The target is an aminoglycoside phosphotransferase from Plantactinospora.

Target sequence: MSLVERRGDVVRRRTGFWSPPVHALLSHLETVGFDRSPRLLGVDGQGRELLSYLPGEVPRAWRWVGDDRALVEAARLLRRYHDAVAGTTLRTLPGWDPFLQEPPELRGDPEAEVVCHNDFAVYNCVFVDGLPQAMIDFDGAAPGSRGWDLAWTAFSFVPLNPDVPVPDRPRRLRLICDAYGLTDRSRLVDLIEARLERLRDGIRSLAGTDAPQGDTPPSHLAYCERSLRLVRRLRPALESALR

Starting binder: MSLISAFLRAANKITNNSDNIEFVKAKISRMYRIVRQHLKIERVANNDDNDDDEDELERLYEEILERIDERSERR

Backbone model:
């Protein structure tokens, strides 16, 4: 939580229209004994949520990418989270933020859905001794498939962006799927592309139709395009690794 | 154009084109979340600890919400 204030054992964060269902989610996680997420302690007089502090480090960079154990533990953490929210009525609550939610044309059986974190990535992971310990920032949570959620985690942790060099990305994608216990892997590369396309389209919607081409820094849109090119180039190898 | 400049332009357009306070706030909050996510992604991807853009976004968003609330209170 790079932009939030910590005061002792309490983290203060902005609320929004997404906060009622997210607060219900956090309360549910506490009730069922999932202890790898913040607890909701209250809301202050300025409308900020008060969350428990999770000891550890939220890294500024993917520093432990060379350690397969970090990848495996991220996958296991996501699986434990999904299992803690599977089969609950949380998915029927109103008010979830649809921005990161799996689009309707990709969603399958509603009864198989979880509440996706939707943004479980290196920058939302608390590390202890170089291993994933907890997840933070549930603002984008919404109902969807396990595969939709894993697609973003895989993009971040493998990683599937070219700016973080790593050998043998297909092997690492298989490893995260094995550690998560994903059985039907047939749509995962499509879902990764869909996550990246949605990110790109979100940036485009901000610029509007008349943004000057030469005046716009290329970094944000170029990042999405570089990542899509990498995934598309690697697709045969990624799909082969997942068979 | 920077993501923060794009956010400001879009937020001002929505604010100027609607008197519906809840609609305006909801749209601006969504745009804020888009930009916030991309800034986090870029920071990790570039292996940099540049928080200046994220802090600027937060400050700008607060100022926009305050301006909208002040306009509503003067009615």
């Amino acid at each position: 939580m790079s932009l939030v204030e910590r005061r002792g054992d309490v983290v203060r964060r902005r609320t929004g229209f997404w906060s009622p269902p997210v607060h219900a989610l956090l309360s549910h996680l506490e009730t069922v004994g999932f202890d790898r997420s913040p607890r909701l302690l209250g809301v202050d007089g300025q409308g900020r949520e008060l969350l428990s502090y999770l000891p550890g480090e939220v890294p500024r960079a993917w520093r432990w990418v060379g350690d397969d154990r970090a990848l495996v533990e991220a996958a296991r953490l996501l699986r434990r989270y999904h299992d803690a929210v599977a089969g609950t009525t949380l998915r029927t609550l109103p008010g979830w933020d649809p921005f990161l939610q799996e689009p309707p044309e990709l969603r399958g059986d509603p009864e198989a859905e979880v509440v996706c974190h939707n943004d479980f990535a290196v920058y939302n992971c608390v590390f202890v001794d170089g291993l994933p310990q907890a997840m933070i920032d549930f603002d984008g949570a919404a109902p969807g498939s396990r595969g939709w959620d894993l697609a973003w985690t895989a993009f971040s942790f493998v990683p599937l962006n070219p700016d973080v060099p790593v050998p043998d990305r297909p092997r690492r994608l298989r490893l995260i799927c094995d550690a998560y216990g994903l059985t039907d892997r047939s749509r995962l590369v499509d879902l990764i592309e869909a996550r990246l396309e949605r990110l790109r389209d979100g940036i485009r919607s901000l610029a509007g139709t008349d943004a000057p081409q030469g005046d716009t820094p290329p970094s944000h849109l170029a990042y999405c395009e570089r990542s899509l090119r990498l995934v598309r180039r690697l697709r045969p190898a990624l799909e082969s690794a997942l068979r | 154009m920077s993501l923060i400049s794009a956010f400001l332009r879009a937020a001002n357009k929505i604010t100027n084109n609607s008197d519906n306070i809840e609609f305006v706030k909801a749209k601006i909050s969504r745009m804020y979340r888009i930009v916030r996510q991309h800034l986090k992604i870029e920071r990790v991807a570039n292996n940099d600890d540049n928080d200046d853009d994220e802090d600027e976004l937060e400050r700008l968003y607060e100022e926009i919400l305050e301006r909208i609330d002040e306009r509503s209170e003067r009615r």

All structures and outcomes here are computed predictions, not experimental measurements.

## Step 1: Position 62

Problem: The binder's Glu62, in helix 3, forms a salt bridge with target Arg14. How should Glu62 to Gln rank in predicted binding against the baseline, the best design so far?

Solution: Level with the baseline, which stays. Gln62 hydrogen-bonds to Arg14, suggesting that a neutral polar group can stand in for the charge.

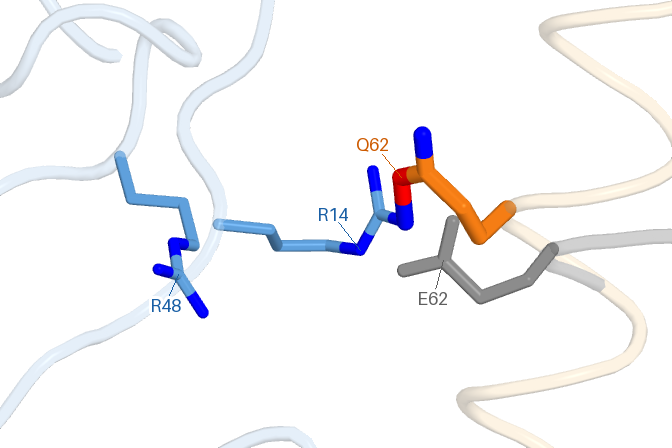
Glu62 to Gln beside target Arg14 and Arg48, with the old side chain gray, the new one orange and target residues blue. Dashes in these pictures mark polar contacts in a single prediction; a bond that most other predictions lack is treated as absent in the text.

## Step 2: Positions 38 and 47

Problem: The binder's His38, in helix 2, rests against target Leu199 and Ile203, while its loop residue Asn47 touches target Ala61. Does predicted binding get worse or better with His38 to Ile plus Asn47 to Met?

Solution: Most likely neither, so both are dropped. Ile38 keeps the same partners and adds target His220, so nonpolar packing may suffice there. Met47 only grazes target Trp62 and Asp163.

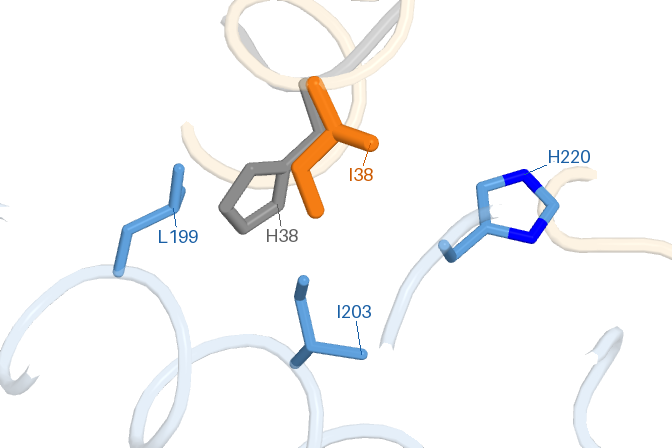
His38 to Ile with target Leu199, Ile203 and His220.

## Step 3: Position 43

Problem: The binder's Arg43, in helix 2, lies near another positive charge, target Arg60. Is Arg43 to Gln expected to weaken or strengthen binding?

Solution: Neither; the prediction is steady and the baseline stands. Gln43 settles against Arg60. Any repulsion it relieves is probably mild.

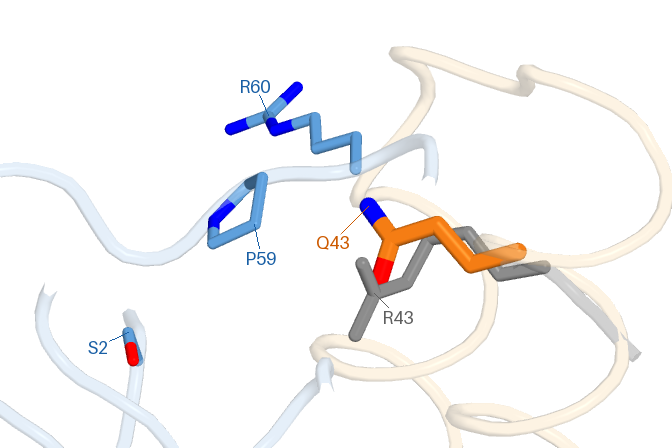
Arg43 to Gln near target Ser2, Pro59 and Arg60.

## Step 4: Position 3

Problem: The binder's Leu3, in helix 1, contacts target Ile203 and His220. Is Leu3 to His positive, negative or null for predicted affinity?

Solution: Null, most likely, and Leu3 stays. His3 loses Ile203 but hydrogen-bonds to His220, perhaps an even trade.

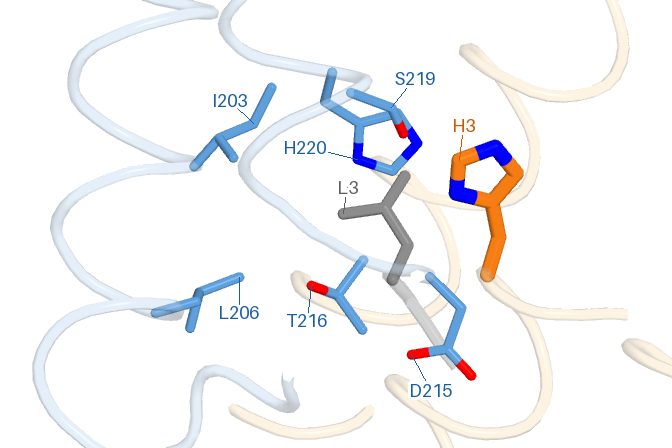
Leu3 to His among target residues including Ile203, Leu206 and His220.

## Step 5: Position 36

Problem: The binder's Arg36, in helix 2, forms salt bridges with target Asp137 and Asp139, close to target Arg13. True or false: Arg36 to Phe weakens predicted binding?

Solution: False; it barely shifts, and the baseline remains. Phe36 leans on the target's Leu3. That packing, with relief from Arg13's like charge, may offset the lost bridges.

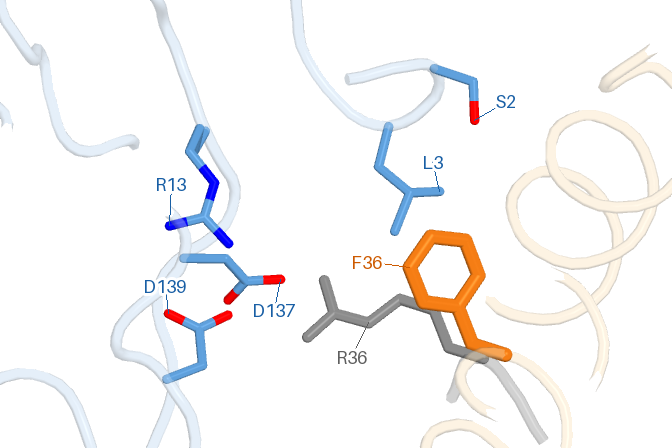
Arg36 to Phe with target Leu3, Arg13, Asp137 and Asp139.

## Step 6: Position 41

Problem: The binder's Ile41, in helix 2, nestles among target Tyr123, Trp152, Leu199 and Tyr223. Where should Ile41 to Tyr rank in predicted binding?

Solution: Level with the baseline, so Ile41 stays. Tyr41 trades Tyr123 and Trp152 for target Phe155, and hydrogen-bonds to target Ser227 and the Tyr223 backbone. The gains apparently just balance the losses.

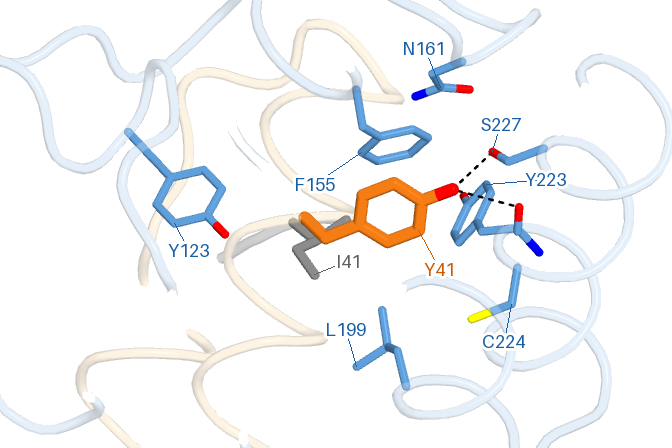
Ile41 to Tyr with target Tyr123, Phe155, Leu199, Tyr223 and Ser227.

## Step 7: Position 48

Problem: The binder's loop residue Asp48 only brushes target Arg60. Does modelled binding get worse or better with Asp48 to Ile?

Solution: Better, most likely, and Ile48 joins the baseline. It too scarcely reaches Arg60, so the contacts do not explain the gain.

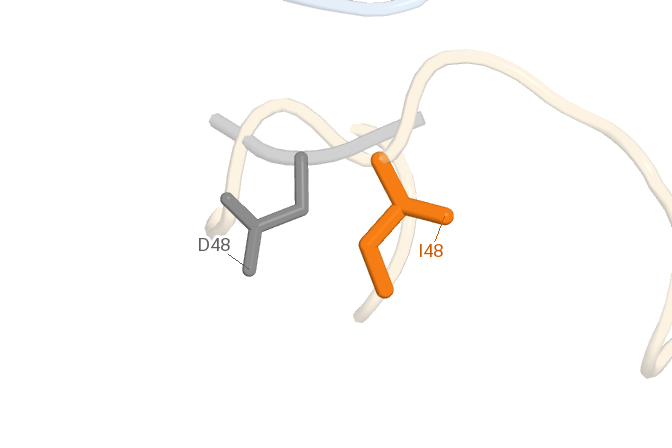
Asp48 to Ile, with no target residue close enough to draw.

## Step 8: Positions 47 and 61

Problem: The binder's Asn47 touches target Ala61, and its Tyr61, in helix 3, lies against target Arg14. Do Asn47 to Leu and Tyr61 to Asp together weaken or strengthen predicted binding?

Solution: They weaken it greatly and are discarded. Asp61 forms a salt bridge with Arg14, but Leu47 finds no lasting partner, and the binder shifts, losing contacts with target Pro59, Phe99 and Ile203. Either original residue may help hold it in place; this step cannot separate them.

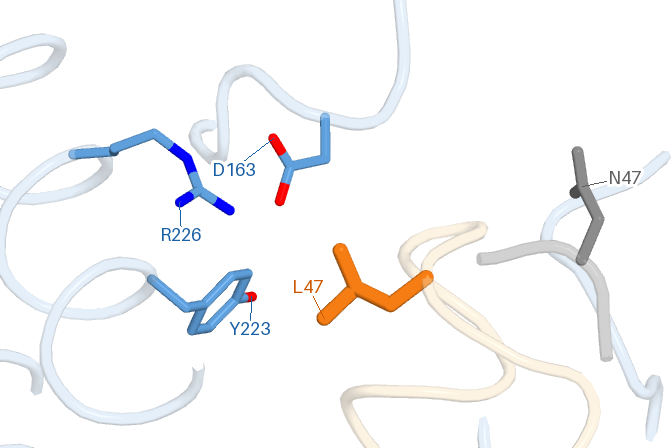
Asn47 to Leu near target Asp163, Tyr223 and Arg226, with the old binder laid onto the new pose.

## Step 9: Position 29

Problem: The binder's Ser29, in helix 2, makes only glancing contact with target Phe17 and Trp18. Would you rate Ser29 to Glu positive, negative or null for computed affinity?

Solution: Null, most likely, so Ser29 remains. Glu29 packs against both rings and forms a salt bridge with target Arg14. The cost of shielding its charge from water may cancel those gains.

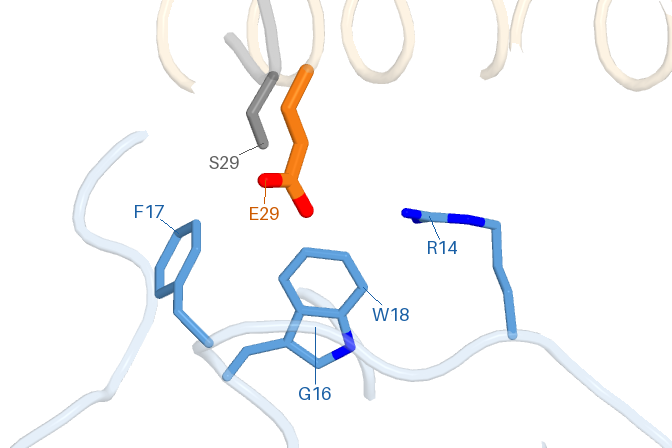
Ser29 to Glu beside target Arg14, Phe17 and Trp18.

## Step 10: Positions 26 and 62

Problem: The binder's Ala26, in helix 2, has no consistent target contact, while its Glu62 pairs with target Arg14 and Arg48. True or false: Ala26 to Tyr plus Glu62 to Asp weakens predicted binding?

Solution: False; binding is predicted to strengthen, and both mutations enter the baseline. Tyr26 reaches target Phe17, and Asp62 keeps both salt bridges. The new aromatic contact is a plausible cause, though this step alone cannot assign credit.

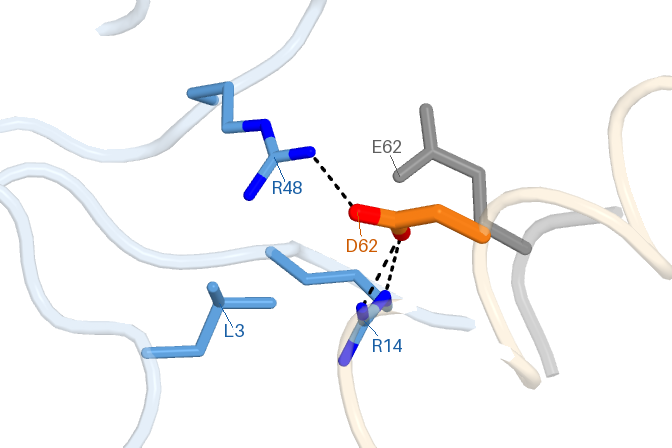
Glu62 to Asp with target Leu3, Arg14 and Arg48.

## Step 11: Position 50

Problem: The binder's loop residue Asn50 just grazes target Arg60. How should Asn50 to His rank in predicted binding?

Solution: Level with the baseline, which is retained. His50 also hardly meets Arg60, suggesting a peripheral position.

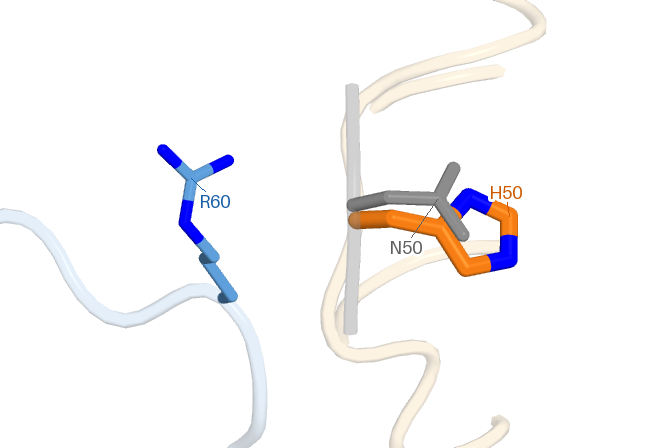
Asn50 to His near target Arg60.

## Step 12: Position 62

Problem: The binder's Asp62 forms salt bridges with target Arg14 and Arg48. Does predicted binding get worse or better with the reversal, Asp62 to Glu?

Solution: Most likely neither, and Asp62 stays. Glu62 bridges only to Arg14 and packs against it. Since either acid serves, Tyr26 probably accounts for the gain in step 10.

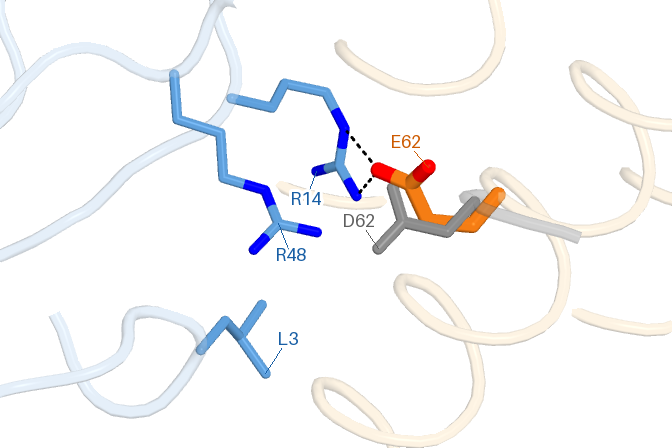
Asp62 to Glu with target Leu3, Arg14 and Arg48.

## Step 13: Positions 3 and 33

Problem: The binder's Leu3 now touches target Pro217 and His220. Its Arg33, in helix 2, lies against target Trp18 and Phe99 and forms a salt bridge with Asp97. Do Leu3 to Lys and Arg33 to His together weaken or strengthen modelled binding?

Solution: They weaken it sharply, and neither is kept. Lys3 only skims target Pro217 and Ser219, while His33 hydrogen-bonds to Asp97 but leaves both rings. Lost packing at either site, or both, could be responsible.

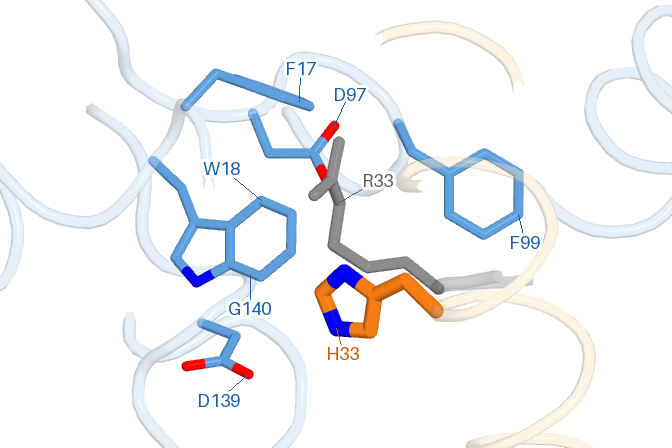
Arg33 to His with target Phe17, Trp18, Asp97 and Phe99.

## Step 14: Position 33

Problem: The binder's Arg33 still contacts target Trp18, Phe99 and Asp97. Is Arg33 to Leu positive, negative or null for predicted affinity?

Solution: Positive, most likely, and Leu33 joins the baseline. It packs against target Phe17, Trp18 and Asp97, while binder Ser29 and Arg30 also meet Phe17. This aromatic patch seems to value a nonpolar fit above the salt bridge, whose loss alone is therefore unlikely to explain step 13.

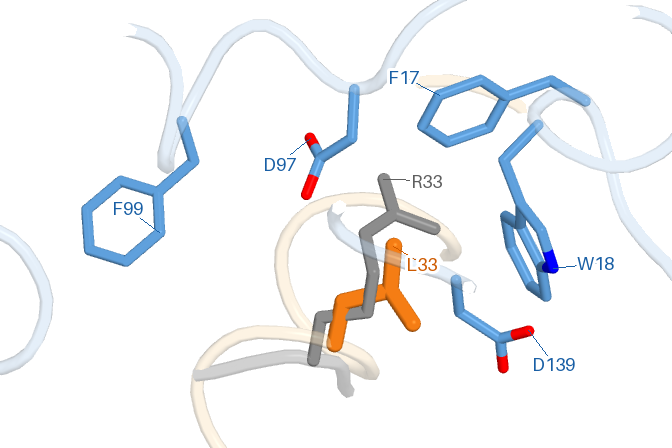
Arg33 to Leu with target Phe17, Trp18, Asp97 and Phe99.

## Step 15: Position 34

Problem: The binder's Ile34, in helix 2, sits against target Phe99 and Gly202. True or false: Ile34 to Phe weakens predicted binding?

Solution: False; it hardly moves, and Ile34 stays. Phe34 keeps both partners and adds target Ile203, but contacts lost elsewhere with target Leu206 and Pro217 may cancel the benefit.

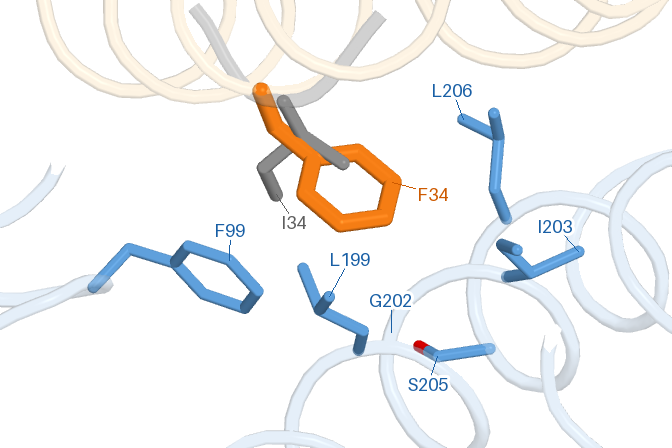
Ile34 to Phe with target Phe99, Gly202, Ile203 and Leu206.

## What the target wants

The best design carries Ala26 to Tyr, Arg33 to Leu, Asp48 to Ile and Glu62 to Asp, and is predicted to bind far better than the start.

Final binder: MSLISAFLRAANKITNNSDNIEFVKYKISRMYLIVRQHLKIERVANNIDNDDDEDELERLYDEILERIDERSERR

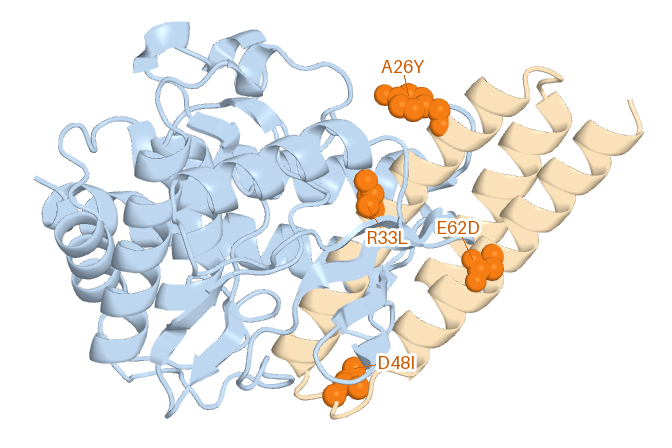
The final complex, with the target pale blue, the binder pale orange and side chains that differ from the start as orange spheres.

Helix 2 carries most of the modelled interface. The predictions favor an aromatic residue at binder position 26 and a nonpolar one at 33, facing the target's Phe17 and Trp18 patch. Positions 34, 38 and 41 suit side chains that pack well, with no clear reward for extra bulk at 34 or 41. Binder Gln37 and Lys40, never varied, supply polar links to target Asp119 and Asp137.

Elsewhere, the predictions favor Ile over Asp at 48, for unclear reasons, and accept either acid or Gln at 62, opposite target Arg14. They give no clear reward for added salt bridges, and argue against Lys3 with His33 and Leu47 with Asp61, both pairs that replace one of the binder's packing residues with a charge.